# Side-chain replacements in a minibinder against a metallo-beta-lactamase domain protein

The target was a bacterial metallo-beta-lactamase domain-containing protein.

Target sequence: MKKIVILLFTVLSVVACKKDAKQEQDVVEENKKVPLKLYMFDGGTVQVNMLGIFAQDDAYKDQSKTFADAIYLIQHPKGNILWDAGLSEDLIDQKPFTTSEGAFTVSRKAGIEEQLKSIGLTPKDIDYLALSHTHFDHSGSASKLTDATWIVQEEEYNYVTSEEQQTANKANYDAIKDLKNIKKINGDFDVFGDGSIVIVSTPGHTPGHQSLFVDLDMTGPLFLTGDLYHMEESRTHHRVPVFNHDVDQTLTSMEVFEKYAEQKGARVIIQHSQNDYNTLNPAPEPNL

Starting minibinder sequence: MIDPDLENQPLGFAERKRILRYSLKRVYEGGLREEAEELRAIPITMETIPPLEKAADALLAKM

This is the structural model for those sequences.
Amino acid sequence: MKKIVILLFTVLSVVACKKDAKQEQDVVEENKKVPLKLYMFDGGTVQVNMLGIFAQDDAYKDQSKTFADAIYLIQHPKGNILWDAGLSEDLIDQKPFTTSEGAFTVSRKAGIEEQLKSIGLTPKDIDYLALSHTHFDHSGSASKLTDATWIVQEEEYNYVTSEEQQTANKANYDAIKDLKNIKKINGDFDVFGDGSIVIVSTPGHTPGHQSLFVDLDMTGPLFLTGDLYHMEESRTHHRVPVFNHDVDQTLTSMEVFEKYAEQKGARVIIQHSQNDYNTLNPAPEPNL
Amino acid sequence: MIDPDLENQPLGFAERKRILRYSLKRVYEGGLREEAEELRAIPITMETIPPLEKAADALLAKM
């Protein structure tokens, strides 16, 4: 009986030593940046005819502005993630479309398949799709990416698939309805488990709005806002659009976002800002 | 009697209502107060929102 107990204790000691050695190896590897590539695609153009709707007060009254609408592909050693999907591909080769309330005139030049092809990829090469949120200018190519796993906040999924959205915003529901591999999350999510690509929950613009941290090496860490901010002035002054789901929730999410950006030393990229768009290389040139 | 163009709109009903209310406020503040009040008296529904949006846009264009 004593010999069996001694042998079992020796085996447990060897297992514990192996675990400690792996833990030390993992710590050393944490000091190295994961080699990422970011490709920026063109998801269309949003001409804002009524900029006044982007504040609760008169700050933008009687103004207009052209918004970029970027799509981001991040290549990680473990897989490819697409962040946002732009405007509807039905806009391609059409005259610009003005929304029924007159606030937006939208257009798109190229689909996701053509733009992926420019870097030697097809839609089947996209392992993950994540949308900042499910508004019409962020979900446009989602139906082309049905092999991808859609990473979505549960609150956003419930919002976009609700009976109200299916009846009163059918086009928005149709953009995502054919996605078959769905990963529902609640809060922040480290996509590959190594801290290099982190979804940060920033609700308020929509019920499950989210933002993306990307730890690029040469460019430095980026924090992609989604629609938490639309313009630099809105970021500076904490302005919230009249059409946001929840104003107070949006303001709280701005505080969370800014603390995370400071802690990571991240450069903030406002996705609708043409100025911020122009600071990154467009596909087929990567940002490293 | 559902307007086929309503189902093809990229914005949702909640967003469209909020933007329509902003547009009617602008019409009112721009001096077309009687016109704004006439439109505001109409309940906003899936059936009424398309003609309300068109009417509000036409009034904004006059200003």
């Amino acid at each position: 009986m004593k010999k069996i107990v001694i042998l079992l204790f020796t085996v447990l000691s060897v297992v514990a030593c192996k675990k400690d050695a792996k833990q030390e190896q993992d710590v050393v590897e944490e000091n190295k940046k994961v080699p990422l590539k970011l490709y920026m695609f063109d998801g269309g153009t949003v001409q804002v005819n009524m900029l006044g709707i982007f504040a609760q007060d008169d700050a933008y009254k009687d103004q207009s502005k052209t918004f970029a609408d970027a799509i981001y592909l991040i290549q990680h050693p473990k897989g490819n993630i697409l962040w946002d999907a732009g405007l509807s591909e039905d806009l391609i080769d059409q005259k610009p479309f003005t929304t029924s309330e007159g606030a937006f005139t939208v257009s798109r030049k190229a689909g996701i398949e053509e733009q992926l092809k420019s870097i030697g990829l097809t839609p089947k090469d996209i392992d993950y799709l994540a949308l900042s949120h499910t508004h019409f200018d962020h979900s446009g190519s989602a139906s082309k990416l049905t092999d991808a796993t859609w990473i979505v906040q549960e609150e956003e999924y419930n919002y976009v698939t609700s009976e109200e959205q299916q009846t009163a915003n059918k086009a928005n529901y149709d953009a995502i309805k054919d996605l078959k591999n769905i990963k529902k999350i609640n809060g922040d999510f480290d996509v590959f488990g190594d801290g290099s690509i982190v979804i940060v929950s920033t609700p308020g613009h929509t019920p499950g709005h989210q933002s993306l941290f990307v730890d690029l090496d040469m460019t430095g860490p980026l924090f992609l806002t989604g629609d938490l901010y639309h313009m630099e002035e809105s970021r500076t002054h904490h302005r919230v659009p009249v059409f946001n789901h929840d104003v107070d929730q949006t303001l709280t999410s701005m505080e969370v976002f800014e603390k995370y950006a400071e802690q990571k030393g991240a450069r903030v990229i406002i996705q609708h800002s043409q100025n911020d768009y122009n600071t990154l290389n467009p596909a087929p040139e990567p940002n490293l | 009697m559902i307007d086929p163009d309503l189902e093809n709109q990229p914005l949702g009903f909640a967003e469209r209502k909020r933007i329509l209310r902003y547009s009617l406020k602008r019409v009112y503040e721009g001096g077309l107060r009687e016109e704004a009040e006439e439109l505001r008296a109409i309940p906003i529904t899936m059936e009424t929102i398309p003609p309300l949006e068109k009417a509000a846009d036409a009034l904004l264009a006059k200003m």

Every structure and binding outcome described here came from a computed prediction, not a measurement.

## Along helices 3 and 1

The first variant carried P50→L in binder helix 3, where the proline had no lasting contact with the target. Following this replacement, predicted binding was enhanced. The leucine only grazed target S100, so the contacts explained little, although leucine may have suited the helix better than proline. This variant became the parent sequence, the design on which further variants were built and against which they were judged.

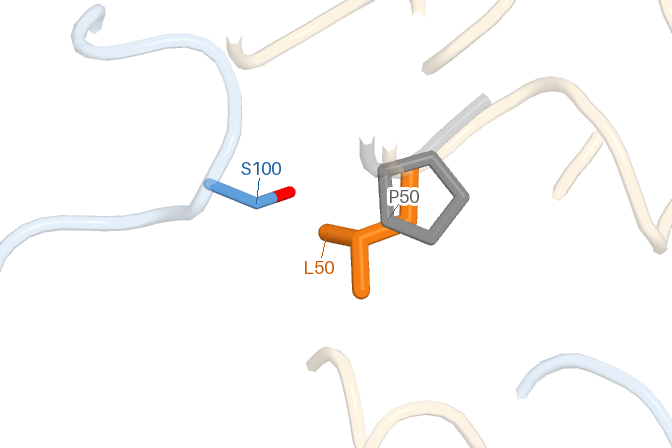
P50→L beside target S100, with the old side chain in gray, the new one in orange and the target in blue. In every panel, a dashed line is a polar contact in that particular model; the discussion ignores those that don't recur across predictions.

R26→G replaced a helix 1 arginine that formed a salt bridge with target D62. The computed verdict was that this strongly destabilized binding, and the parent sequence was kept. The variant could not be placed reliably on the target. Loss of the charge pair was a likely cause, and glycine may also have loosened the helix.

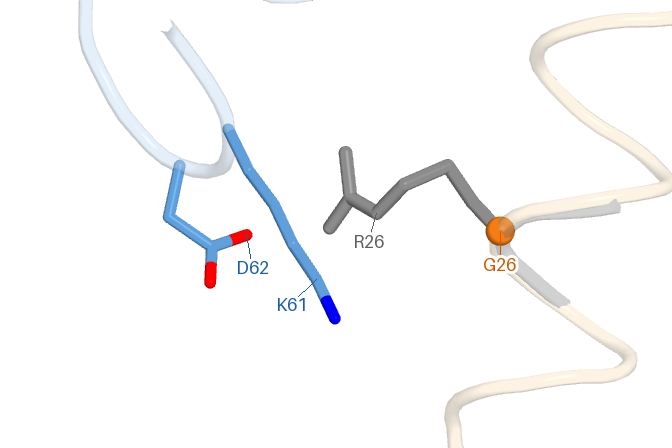
R26→G laid onto the parent's pose, with target K61 and D62.

E53→K reversed the charge of a helix 3 glutamate that hydrogen-bonded to target S100 and lay against both S100 and the similarly charged E101. Predicted affinity decreased sharply relative to the parent sequence, so E53 stayed. No dependable binding mode emerged. Although a positive charge near E101 might look attractive, the glutamate's hydrogen bond and fit probably mattered more than any repulsion.

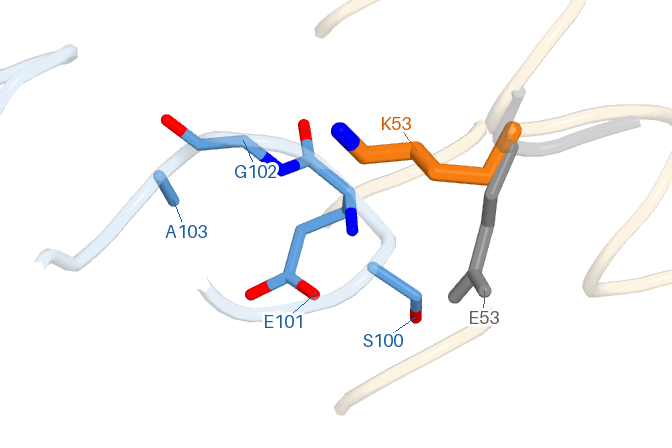
E53→K laid onto the parent's pose, with target S100, E101, G102 and A103.

## The N-terminal loop and helix 1

N8→G removed a side chain in the binder's N-terminal loop that just brushed target A171. According to the prediction, the binder was no better or worse at holding the target, and N8 was retained. The glycine made no persistent contact, and the salt bridge from binder K25 to target D58 disappeared. Neither that bridge nor the asparagine seemed essential in this setting.

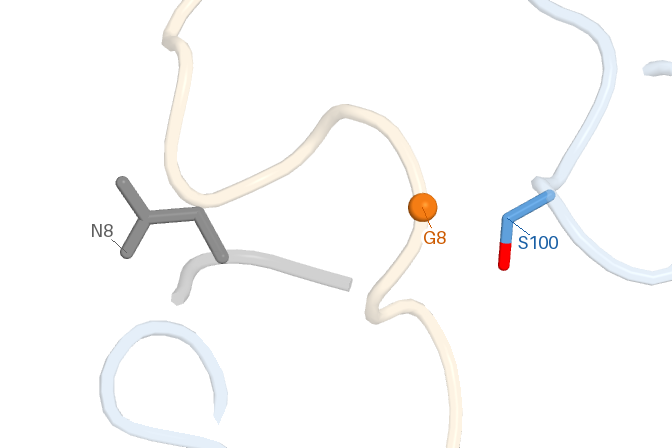
N8→G with target S100, the old binder laid onto the new pose.

E29→Y replaced a helix 1 glutamate that sat near another negative charge, target D58. With the tyrosine, modelled engagement with the target was severely impaired, and the variant was dropped. It had no convincing docked arrangement. The contacts did not explain this result, since removing a like charge would ordinarily be expected to help.

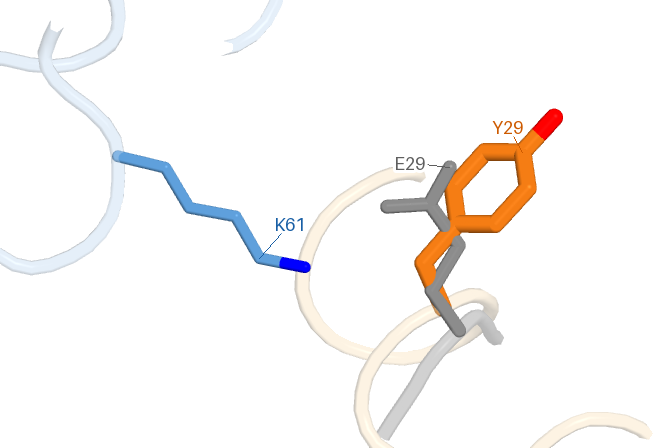
E29→Y laid onto the parent's pose, with target K61.

Q9→H changed a loop glutamine that rested on target S100 and hydrogen-bonded to it, including to its backbone. After the replacement, predicted binding was essentially unaltered, and Q9 stayed. The histidine instead lay against target E101 and hydrogen-bonded to it, while binder L11 gained contact with target H135 and binder D57 with E101. The new interactions may have roughly offset the old ones.

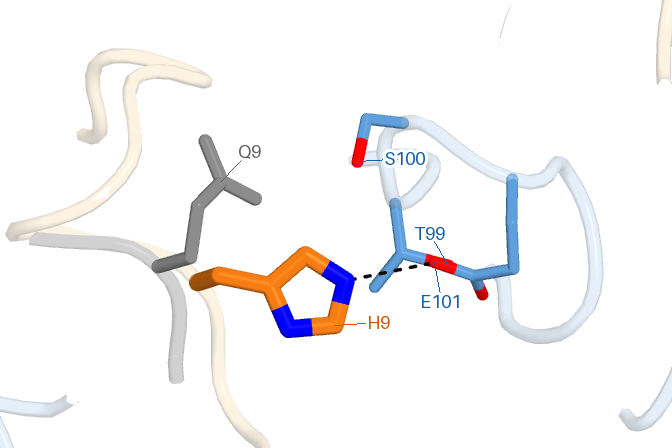
Q9→H with target T99, S100 and E101.

I2→Y exchanged a loop isoleucine that nestled against target L91 and F97. The change was computed to stabilize binding, and it joined L50 in the parent sequence. The tyrosine touched target S88, F97 and A171. Nearby, binder M1 met target D90, binder P4 met F97, and binder N8 hydrogen-bonded to the A171 backbone. The larger aromatic side chain probably helped seat this whole stretch of loop.

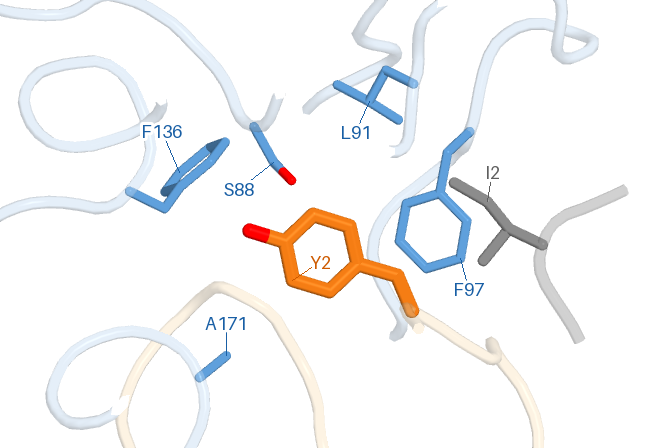
I2→Y with target S88, L91, F97, F136 and A171, the old binder laid onto the new pose.

L11→I substituted an isomer for the loop leucine that lay among target E101, F104 and F136. Expected affinity fell far below that of the parent sequence, which kept L11. The prediction gave no trustworthy complex. Isoleucine branches closer to the backbone than leucine does, so this largely aromatic site probably required a particular shape as well as hydrophobicity.

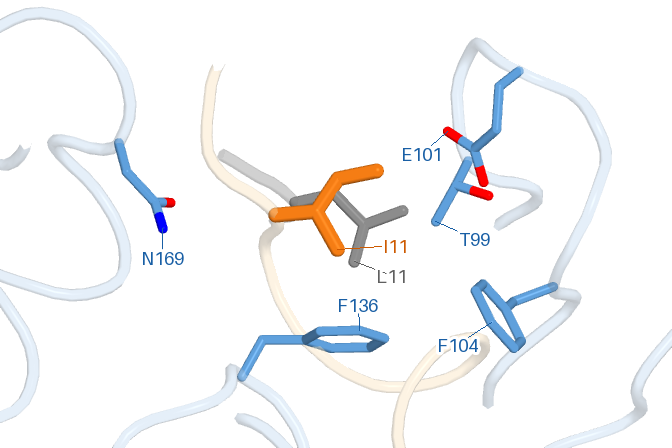
L11→I laid onto the parent's pose, with target T99, E101, F104, F136 and N169.

F13→L replaced a helix 1 phenylalanine in glancing contact with target A168. In the prediction, the binder held the target about as well as before, and F13 remained. The leucine's backbone hydrogen-bonded to that of A168, while binder N8 lost its bond to target A171. A backbone interaction needs no particular side chain, which may explain the tolerance.

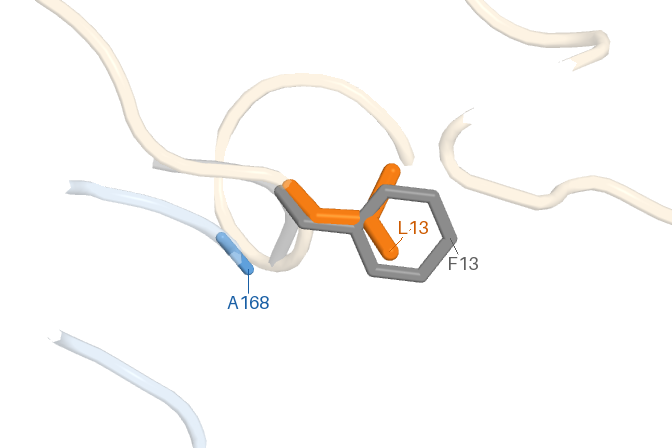
F13→L with target A168.

## Charged positions on the helices

E53→S shortened the helix 3 glutamate that hydrogen-bonded to target S100 and leaned on S100 and E101. With serine there, modelled engagement was impaired, and the variant was set aside. S53 still touched E101 but made no bond to S100. Binder D57 gained contact with E101, whereas the hydrogen bonds from binder R16 to S100 and binder N8 to target A171 were lost. Together with the lysine result, this suggested that glutamate's reach and ability to accept hydrogen bonds supported the network around S100.

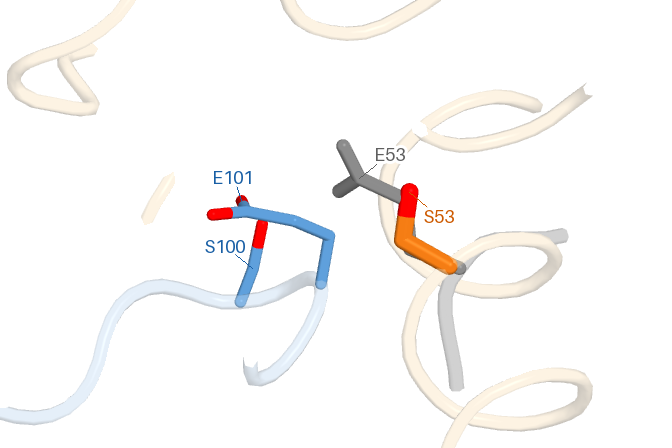
E53→S with target S100 and E101.

R26→V replaced the helix 1 arginine, which here paired with target D62 and lay against target K61 despite their shared positive charge. Following the replacement, predicted binding was greatly reduced, so R26 was kept. As with glycine, the binder found no well-defined position. Neither substitute could form a salt bridge, which pointed to the D62 pairing as the common loss, though both are also poorer helix formers than arginine.

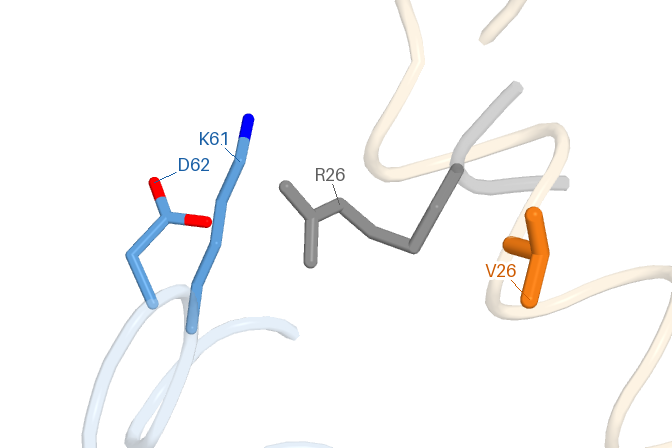
R26→V with target K61 and D62.

D57→Y put an aromatic ring in place of a helix 3 aspartate that only skimmed target S100, E101 and G102. The computed effect on binding was neutral, and the replacement was not adopted. The new tyrosine rested on G102. Binder M1 gained a backbone hydrogen bond to target D90 and binder Y2 reached target L91, but binder N8 lost its bond to target A171. Position 57 was probably too peripheral to matter much.

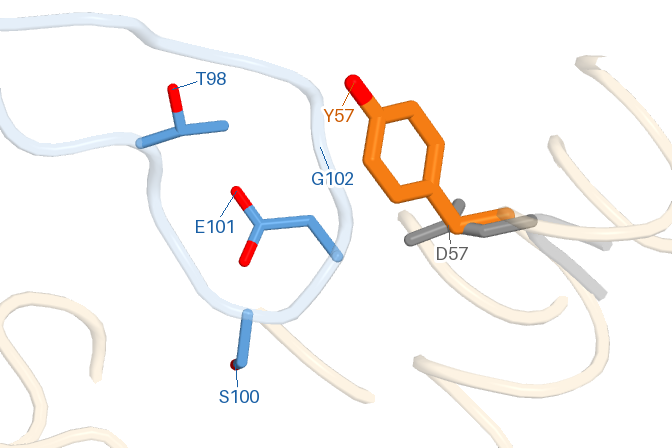
D57→Y with target T98, S100, E101 and G102.

## The N-terminus and the middle of helix 1

Y2→T replaced the loop tyrosine that spanned target S88, F97 and A171. Predicted affinity decreased relative to the parent sequence, and Y2 stayed. The threonine held no stable contact, binder M1 left target D90, and binder N8 lost its bond to A171. As in the comparison with isoleucine, a large side chain appeared to help anchor the neighboring residues.

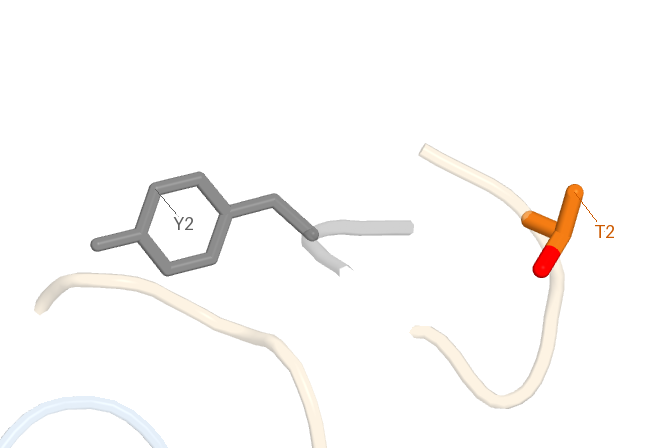
Y2→T, the old binder laid onto the new pose, with no target residue drawn.

R18→A trimmed a helix 1 arginine that lay across target V242 and F243. According to the prediction, this made the binder better at holding the target, and A18 entered the parent sequence. The alanine still touched F243, binder I19 gained contact with target A103, and binder Y2 traded target A171 for L91. A small, helix-favoring residue may have fitted this hydrophobic patch more comfortably than a long, charged one.

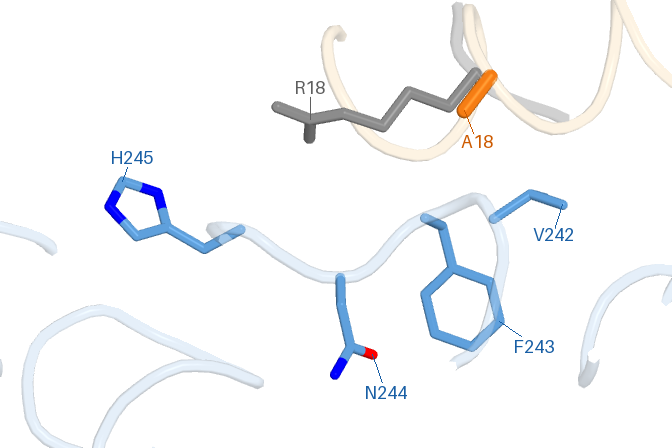
R18→A with target V242, F243, N244 and H245.

M1→H changed the binder's first residue, which touched target D90 and Q94 and made a backbone hydrogen bond to D90. With histidine there, modelled engagement was preserved, and M1 was retained. The histidine kept only the packing against D90, suggesting that the other terminal interactions contributed little.

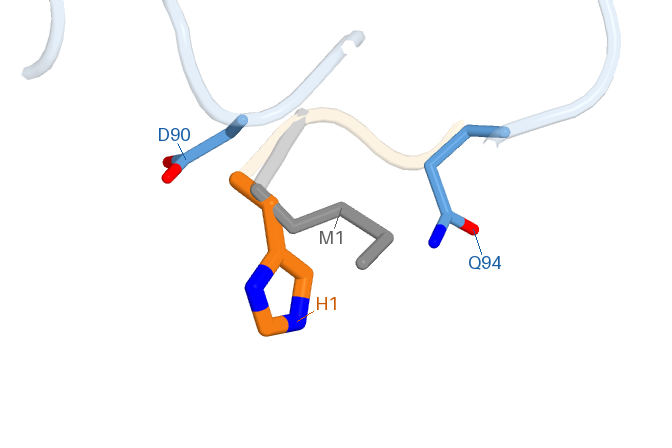
M1→H with target D90 and Q94.

## The whole interface

The best design overall carried I2→Y/R18→A/P50→L. It was predicted to bind far better than the starting sequence, and its interface was modelled with confidence.

Final sequence: MYDPDLENQPLGFAERKAILRYSLKRVYEGGLREEAEELRAIPITMETILPLEKAADALLAKM

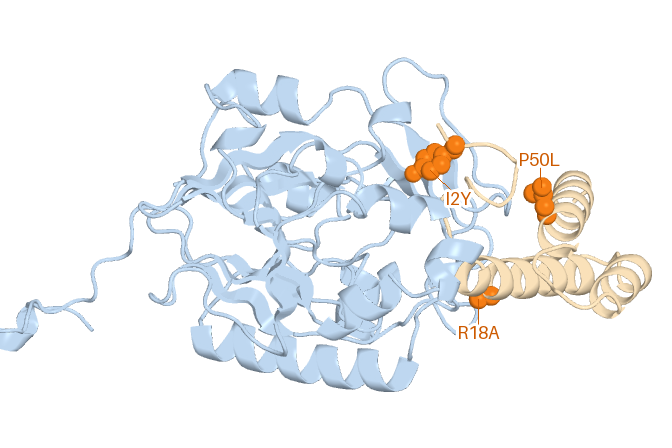
The final complex, with the target in pale blue, the binder in pale orange and the side chains that differ from the start as orange spheres.

In the binder's N-terminal loop, the predictions favored a large aromatic residue at position 2, against target S88, L91 and F97, and leucine at position 11, against target F104 and F136. In helix 1, they favored a small nonpolar residue at position 18 beside target F243, arginine at 26 to pair with target D62, and, for unclear reasons, glutamate over tyrosine at 29. In helix 3, they favored leucine over proline at 50, and glutamate at 53 to hydrogen-bond with target S100.

Binder P10, I19 and Y22 supplied further packing, and binder E15 and R16 further hydrogen bonds, but none of these was varied. Positions 1, 8, 9, 13 and 57 each tolerated the one replacement tried. The predictions argued against threonine at position 2, branching near the backbone at 11, removing the arginine at 26, and shortening the glutamate at 53 or reversing its charge. A nearby like charge on this target was not, by itself, a good reason to replace a residue.